# Mutating a minibinder against shikimate kinase

The target is shikimate kinase from Alphaproteobacteria.

Target sequence: MSHNFEIQHKKPIALVGLMGAGKTTIGKKLSEYLTIDFFDTDEEIEKTIGKKIPSIFSTFGEKTFREYEKKVIKTIFSGRPAVVATGGGAFMDADTRALINNTGTSIWIKADLETLVQRIDEDGTRPLLKKQQKREVLEHLISERYPIYSKADITVISKIEPIEKTLQRLISALEKGSVR

Starting binder sequence: MTEEEKEAVEFLRALLKVFGKEKGAKKATLESVAKFLMLKFQHKALMEALAKIPDELAEKVIEEFKKENQ

Predicted starting complex, target first:
Amino acid sequence: MSHNFEIQHKKPIALVGLMGAGKTTIGKKLSEYLTIDFFDTDEEIEKTIGKKIPSIFSTFGEKTFREYEKKVIKTIFSGRPAVVATGGGAFMDADTRALINNTGTSIWIKADLETLVQRIDEDGTRPLLKKQQKREVLEHLISERYPIYSKADITVISKIEPIEKTLQRLISALEKGSVR
Amino acid sequence: MTEEEKEAVEFLRALLKVFGKEKGAKKATLESVAKFLMLKFQHKALMEALAKIPDELAEKVIEEFKKENQ
């Protein structure tokens, strides 16, 4: 395959959705395909403050963490086109959601319950909860958050399958949205 | 106590304060606090920080919190 579709939009791309949906992995592959920078908001928050995320929370609290999260996203979105993997809570904030949707393209990486249950452990997090407890928590999160994530510009389904298939669906969705 | 353990315990204490306000200190267990963290924050680095605390130490910190907030 020798053709590359050139993205005509010069806007940042934010990946949103639950922890375990595959945002960071998909985001890195997408940035490589598009030949643009990749950012993880957590890494950028830590770089900006000079502290690890848990220490930011301990020292300053949740409100301050959310303020920095918003600022980091704003900074990235004011620069050159990039792919940004956001934390699961970022898009829940109305100001952050408006910023993303008004100045860039939001992509909801939507995974079903079974996919999320399986992937949480694969992200290197030791199991703090039994499988049934994780399922219950994830069901609750789906109920509360999916109506908000559905406000993203594009939705891409993430399934139990090779990640490249999810990436192909994402690329196809971007190409359709990038009508010249 | 190592500096890493001190930092993790400081995080857990901060998390417990938020938990106590929303759920009640009596309900704090390692499981309920982990569920709360996952529900409220959806944040890999915070989940990892909680997971790094040895269970025995985390349970001691939780029990101290519960006694202080009866």
């Amino acid at each position: 395959m020798s053709h590359n579709f050139e993205i005509q939009h010069k806007k940042p791309i934010a990946l949103v959705g639950l922890m375990g949906a595959g945002k960071t992995t998909i985001g890195k592959k997408l940035s490589e395909y598009l030949t643009i920078d990749f950012f993880d908001t957590d890494e950028e928050i830590e770089k900006t403050i000079g502290k690890k995320i848990p220490s930011i929370f301990s020292t300053f609290g949740e409100k301050t963490f959310r303020e920095y999260e918003k600022k980091v996203i704003k900074t990235i979105f004011s620069g050159r086109p990039a792919v940004v993997a956001t934390g699961g809570g970022a898009f829940m904030d109305a100001d952050t959601r408006a910023l993303i949707n008004n100045t860039g393209t939001s992509i909801w990486i939507k995974a079903d319950l079974e996919t999320l249950v399986q992937r949480i452990d694969e992200d290197g997090t030791r199991p703090l909860l039994k499988k049934q407890q994780k399922r219950e928590v994830l069901e609750h999160l789906i109920s509360e958050r999916y109506p908000i994530y559905s406000k993203a510009d594009i939705t891409v389904i993430s399934k139990i399958e090779p990640i490249e298939k999810t990436l192909q669906r994402l690329i196809s969705a971007l190409e359709k949205g990038s009508v010249r | 106590m190592t500096e890493e353990e001190k930092e993790a315990v400081e995080f857990l204490r901060a998390l417990l304060k938020v938990f106590g306000k929303e759920k009640g200190a009596k309900k704090a267990t390692l499981e309920s606090v982990a569920k709360f963290l996952m529900l409220k924050f959806q944040h890999k680095a915070l989940m990892e920080a909680l997971a790094k605390i040895p269970d025995e130490l985390a349970e001691k910190v939780i029990e101290e919190f519960k006694k202080e907030n009866q």

All structures and mutational effects described here come from computation, and none was measured experimentally.

## 1. Lys35Arg + Leu39Gln + His43Asn

Mutating the binder with Lys35Arg + Leu39Gln + His43Asn is predicted to be beneficial. On its second helix, Arg35 adds a salt bridge to target Glu136, while Gln39 gives up packing on target Val137 and hydrogen-bonds to His140 and, through backbone, Arg145. In the following loop, Asn43 preserves the hydrogen bond to target Asp42. The added polar pairings plausibly explain the gain, and this candidate becomes the current lead.

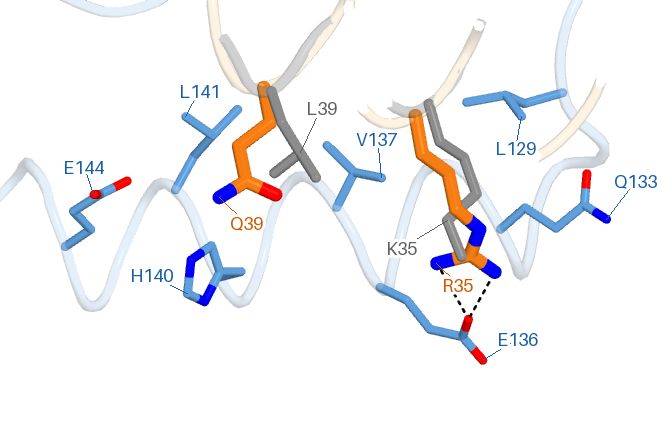
Leu39Gln and Lys35Arg near target Glu136, Val137 and His140, with old side chains gray, new ones orange and target residues blue. Throughout, dashed lines are the polar contacts of just the one model drawn; some don't hold up in repeat predictions, and the text doesn't count them.

## 2. Phe11Met + Leu46Tyr + Pro54Val

With Phe11Met + Leu46Tyr + Pro54Val, predicted binding is sharply reduced. No reliable pose emerges. In the current lead, binder Phe11 (first helix) and Leu46 (third helix) both rest on target Phe57, so changing them together may disrupt that hydrophobic cluster.

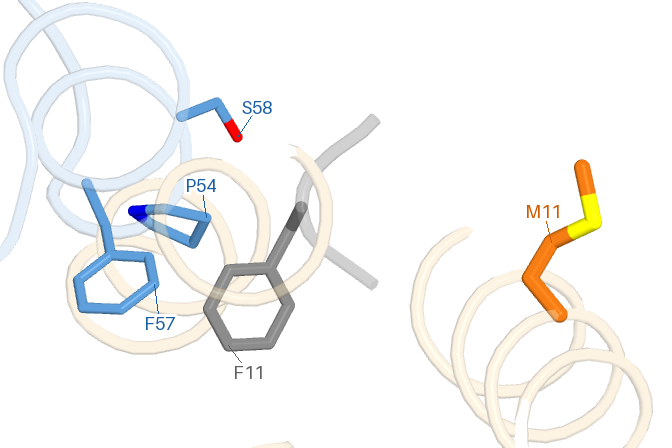
Phe11Met overlaid on the earlier pose, beside target Pro54, Phe57 and Ser58.

## 3. Glu31Thr + Gln39His + Asn43Asp

Glu31Thr + Gln39His + Asn43Asp is predicted to be neutral. Binder Thr31 loses the hydrogen bond to target Gln133, and Asp43 puts a like charge beside target Asp42. A new hydrogen bond from binder His39 to target Glu144 may compensate. The current lead stays.

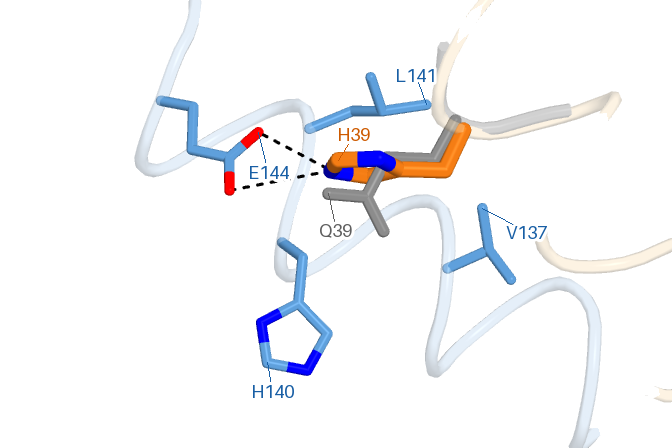
Gln39His near target His140, Leu141 and Glu144.

## 4. Ala14Leu + Glu31Asp + Ile53Trp

The combination Ala14Leu + Glu31Asp + Ile53Trp is expected to hurt badly, and its placement on the target is uncertain. Binder Ala14 had lain near target Phe57, and binder Ile53 had made a backbone hydrogen bond to target Arg126. Larger replacements could crowd either spot, while the shorter Asp31 might not reach target Gln133.

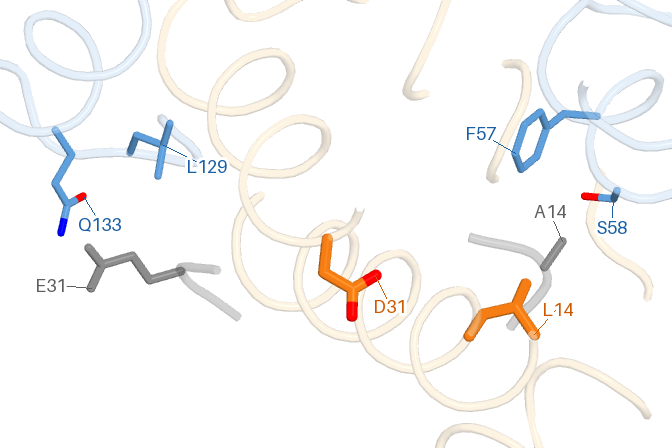
Ala14Leu and Glu31Asp superimposed on the earlier pose, with target Phe57, Ser58, Leu129 and Gln133.

## 5. Phe11Leu + Lys40Trp + Leu46Lys

Phe11Leu + Lys40Trp + Leu46Lys is predicted to weaken binding. Binder positions 11 and 46 both stop packing on target Phe57, and Trp40 gives up the salt bridge to target Glu62. Binder Lys46 finds a salt bridge with target Glu46, apparently too little to repay those losses.

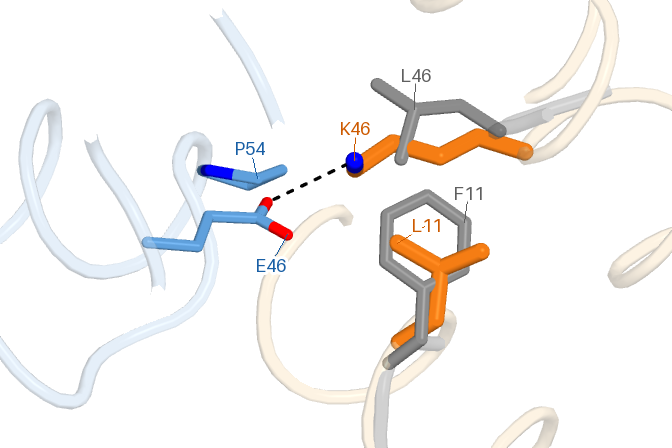
Leu46Lys and Phe11Leu near target Glu46 and Pro54, with the old binder laid onto the new pose.

## 6. Glu10Lys + Leu46Met + Ala49Met

Predicted binding is improved by Glu10Lys + Leu46Met + Ala49Met. Binder Lys10 now leans on target Ser58, Met46 stays against target Ile53 and Phe57, and Met49 offers target Pro54 a longer side chain. Binder Val18 also gains contact with Phe57. Flexible methionines may mould well to this nonpolar patch, although no mutation is tested alone. All three carry forward into the current lead.

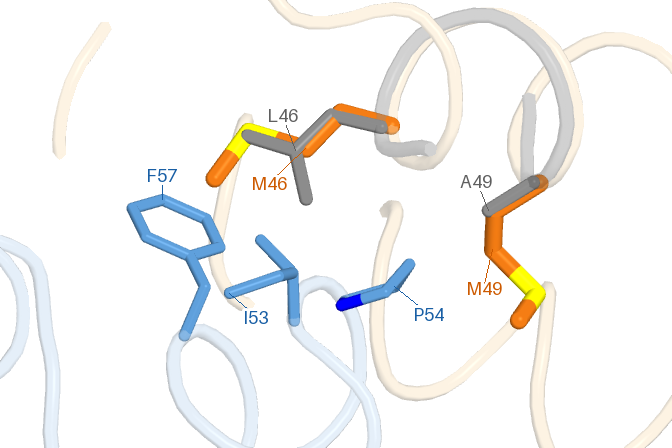
Leu46Met and Ala49Met with target Ile53, Pro54 and Phe57.

## 7. Glu31Leu + Lys40Leu + Leu50Ser

Glu31Leu + Lys40Leu + Leu50Ser is predicted to be strongly deleterious. There is no dependable pose to inspect. However, leucines cannot reproduce the binder's side-chain hydrogen bond to target Gln133 or salt bridge to Glu62, and Ser50 has little nonpolar surface to offer target Leu128.

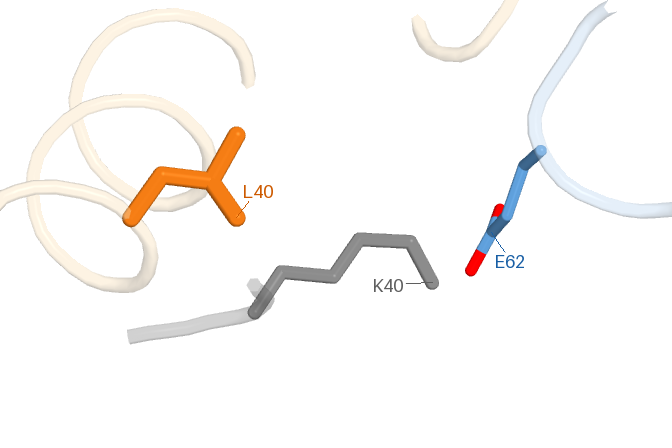
Lys40Leu placed on the earlier pose, next to target Glu62.

## 8. Phe11Met + Glu31Asp + Gln42Val

For Phe11Met + Glu31Asp + Gln42Val, predicted binding is greatly reduced. The complex cannot be modelled with confidence. Binder Gln42 had hydrogen-bonded to the backbone of target Met19, which a valine side chain cannot do. The other two mutations also appeared in candidates 2 and 4, so blame remains unassigned.

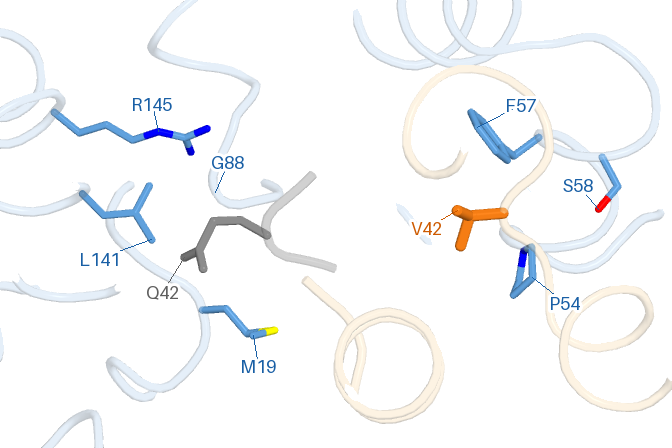
Gln42Val overlaid on the earlier pose, near target Met19, Leu141 and Arg145.

## 9. Ala34Glu + Ala51Ser + Asp55Glu

Ala34Glu + Ala51Ser + Asp55Glu is predicted to be harmless, without displacing the current lead. Binder Ser51 and Glu55 lose a backbone hydrogen bond and a salt bridge to target Arg126, while Glu34 adds packing on target Leu128. Either those Arg126 links contribute little or the new packing offsets them.

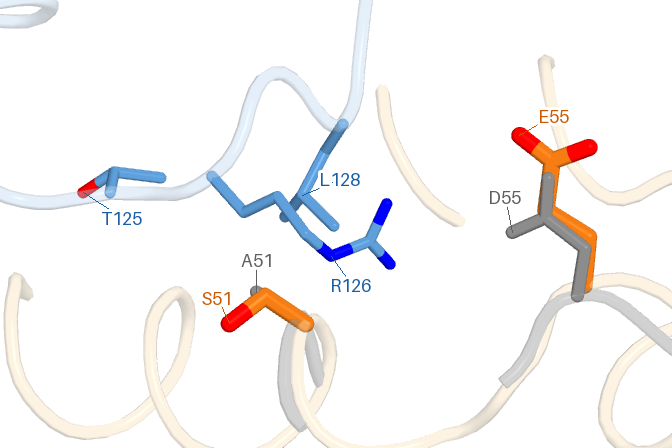
Ala51Ser and Asp55Glu beside target Thr125, Arg126 and Leu128.

## 10. Arg35His + Phe41Asp + Ala45Met

Arg35His + Phe41Asp + Ala45Met is predicted to be very harmful. Binder His35 touches only target Val137, dropping the Glu136 salt bridge. Binder Asp41 pairs with target Arg66 but abandons Phe57 and Glu62. Losing that aromatic packing is a likely cost, which the broader contacts of binder Met45 fail to cover.

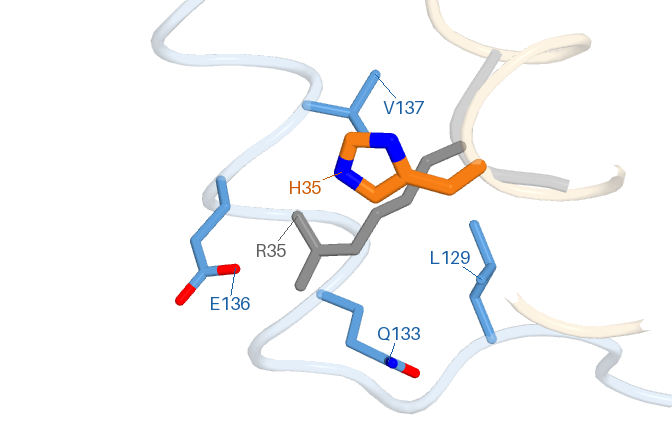
Arg35His with target Leu129, Gln133, Glu136 and Val137.

## 11. Lys10Ala + Met38Gln + Gln42Met

Predicted binding is reduced by Lys10Ala + Met38Gln + Gln42Met. Binder Met38 had nestled against target Lys134, Val137 and Leu138, whereas polar Gln38 only grazes this area. Binder Met42 retains packing but loses the hydrogen bond to the target's Met19 backbone, and Ala10 hardly reaches target Ser58. Positions 38 and 42 both seem to receive unsuitable chemistry.

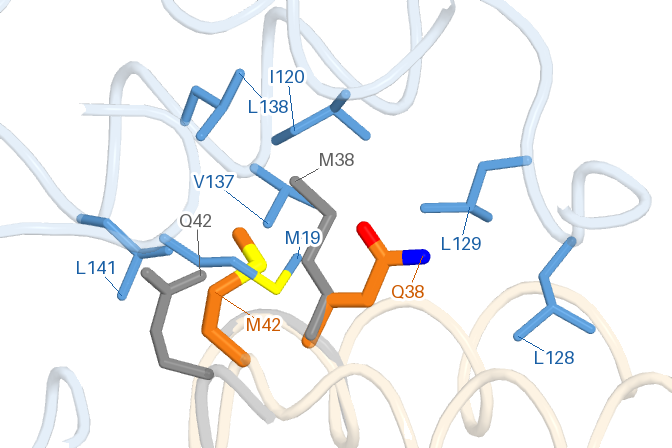
Gln42Met and Met38Gln among target Met19, Val137, Leu138 and Leu141.

## 12. Glu7Ser + Lys10Glu + Glu48Ile

Glu7Ser + Lys10Glu + Glu48Ile leaves predicted binding essentially unchanged. Binder Ile48 removes a like charge near target Asp123 and packs on Thr125, while Ser7 and Glu10 make little or no contact. Since position 10 reverts without a net penalty, the methionines may have mattered more in candidate 6.

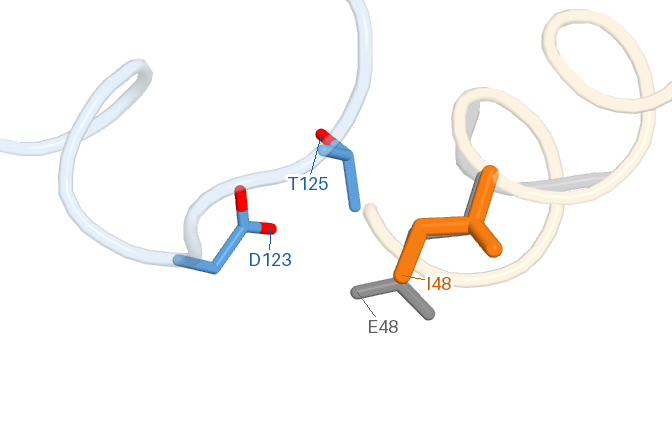
Glu48Ile near target Asp123 and Thr125.

## 13. Leu15Phe + Arg35Leu + Met49Glu

The effect of Leu15Phe + Arg35Leu + Met49Glu is predicted to be neutral. Binder Leu35 keeps arginine's packing but forfeits the salt bridge to target Glu136. Meanwhile, binder Phe15 reaches target Phe57, and Glu49 still touches target Pro54. Neither the bridge nor Met49 looks indispensable in this setting.

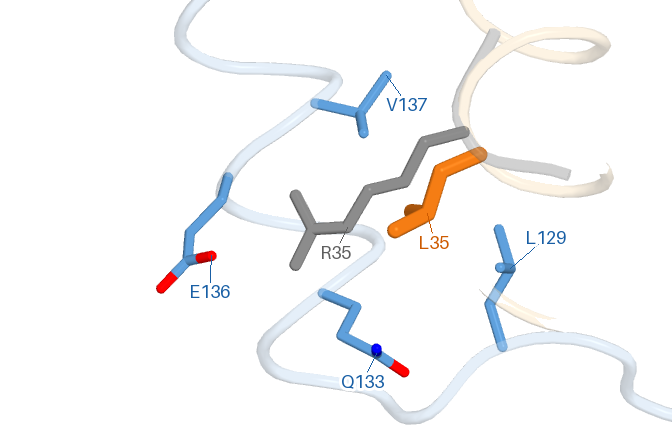
Arg35Leu against target Leu129, Gln133, Glu136 and Val137.

## 14. Met38Phe + Gln39Tyr + Gln42Asp

With Met38Phe + Gln39Tyr + Gln42Asp, predicted binding is about the same. Binder Phe38 extends to target Met19, Ile120, Leu129 and Leu141, and Tyr39 reaches target Glu144. The binder's new Asp42 keeps the hydrogen bond to Met19 and adds a salt bridge to target Arg145. The contacts do not explain why this richer interface brings no gain.

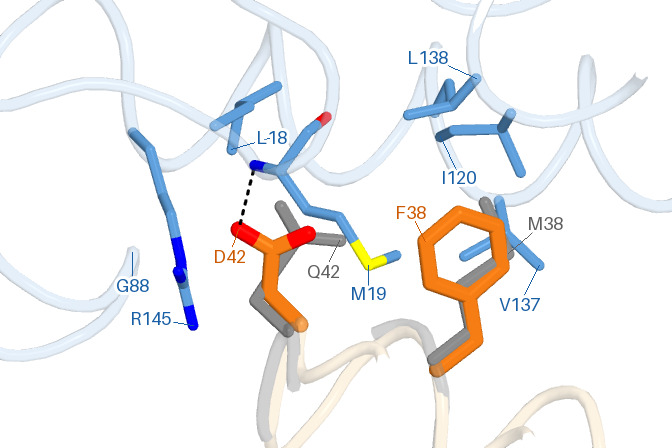
Met38Phe and Gln42Asp with target Met19, Ile120, Val137 and Arg145.

## 15. Lys10Glu + Phe41Leu + Asn43Leu

Lys10Glu + Phe41Leu + Asn43Leu is predicted to weaken binding substantially. Binder Leu41 still meets target Phe57 and Glu62, with a smaller side chain, while Leu43 trades the hydrogen bond to target Asp42 for packing on Phe65. Lys10Glu was tolerated in candidate 12, so suspicion falls on the leucines.

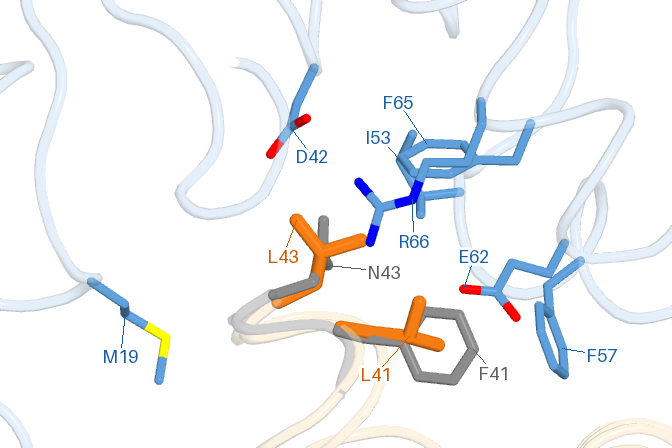
Phe41Leu and Asn43Leu near target Asp42, Phe57, Glu62 and Phe65.

## 16. Arg35Lys + Gln39Leu + Ala51Ser

Arg35Lys + Gln39Leu + Ala51Ser is expected neither to help nor to hurt. Binder Lys35 also bridges to target Glu136, Leu39 retains the backbone hydrogen bond with target Arg145, and Ser51 keeps alanine's contacts. Two of candidate 1's mutations are undone here, hinting that His43Asn mattered, though the background now differs.

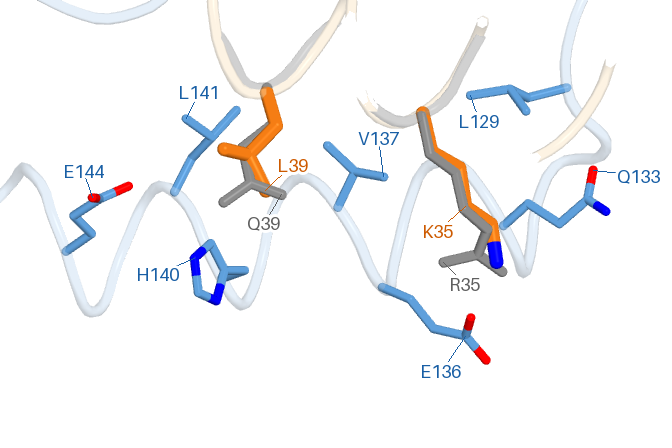
Arg35Lys and Gln39Leu beside target Glu136, Val137 and His140.

## 17. Glu31Lys + Met38Ile + Met47Ala

Predicted binding is effectively unchanged after Glu31Lys + Met38Ile + Met47Ala. Binder Ile38 maintains hydrophobic contact through target Leu129 and Val137. Binder Lys31 loses the hydrogen bond to target Gln133, and Ala47 largely withdraws from target Leu128. A new salt bridge between binder Lys44 and target Asp123 may balance this.

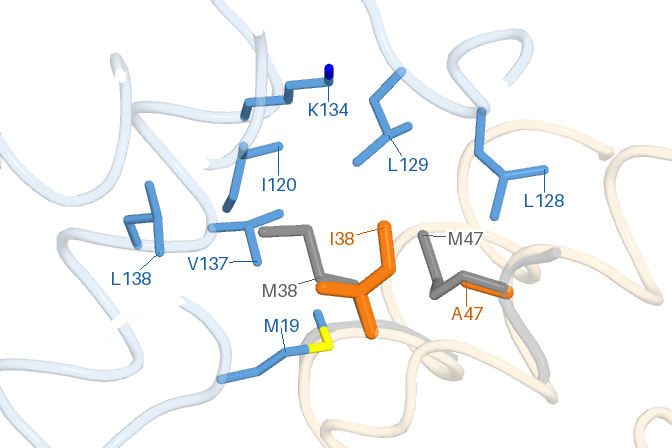
Met38Ile and Met47Ala near target Leu128, Leu129 and Val137.

## 18. Lys27Glu + Met38Leu + Gln42Glu

Lys27Glu + Met38Leu + Gln42Glu is predicted to be neutral. Binder position 27 has no lasting target contact either way, and Leu38 still covers target Val137. Binder Glu42 preserves the hydrogen bond to target Met19 and pairs with Arg145, with no net benefit.

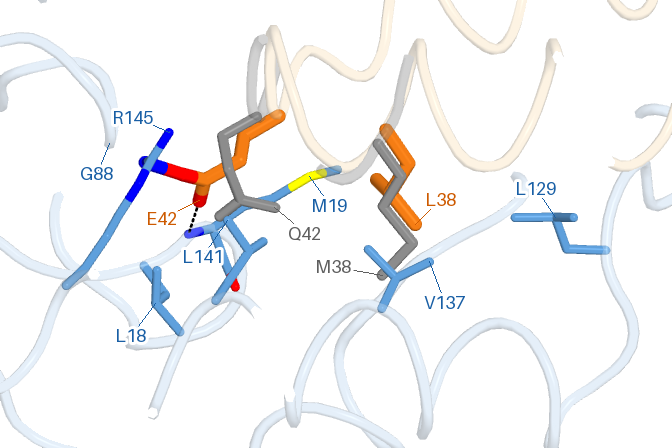
Gln42Glu and Met38Leu with target Met19, Val137, Leu141 and Arg145.

## The resulting design

Candidate 6 is the best overall, carrying Glu10Lys + Lys35Arg + Leu39Gln + His43Asn + Leu46Met + Ala49Met. Its interface is modelled confidently, and predicted binding is much improved over the start.

Final binder sequence: MTEEEKEAVKFLRALLKVFGKEKGAKKATLESVARFLMQKFQNKAMMEMLAKIPDELAEKVIEEFKKENQ

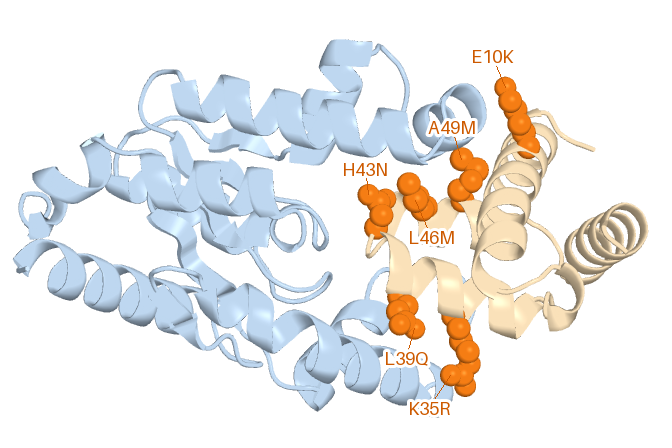
The final complex, with the target pale blue, the binder pale orange and side chains that differ from the start as orange spheres.

## What this target wants from a binder

Because mutations came in groups, these preferences are inferences. The predictions favor hydrophobic coverage of the target's Ile53, Pro54 and Phe57 patch, using binder Phe11, Phe41 and methionine or leucine at 46. Every candidate replacing either phenylalanine fares worse. A second patch, around target Val137, suits a nonpolar residue at binder position 38: methionine, phenylalanine, isoleucine or leucine.

Between the patches, the predictions favor glutamine, glutamate or aspartate at binder position 42 to hydrogen-bond with the target's Met19 backbone, and a polar residue such as Asn43 facing target Asp42. Binder Lys40, paired with target Glu62, is also worth keeping. Positions 35 and 39 accept varied chemistry.

The modelling argues against nonpolar residues at binder positions 40, 42 and 43, glutamine at 38, and lysine or tyrosine at 46. Avoid trading established hydrophobic packing for a salt bridge, since both candidates that do so, 5 and 10, are predicted to bind more weakly.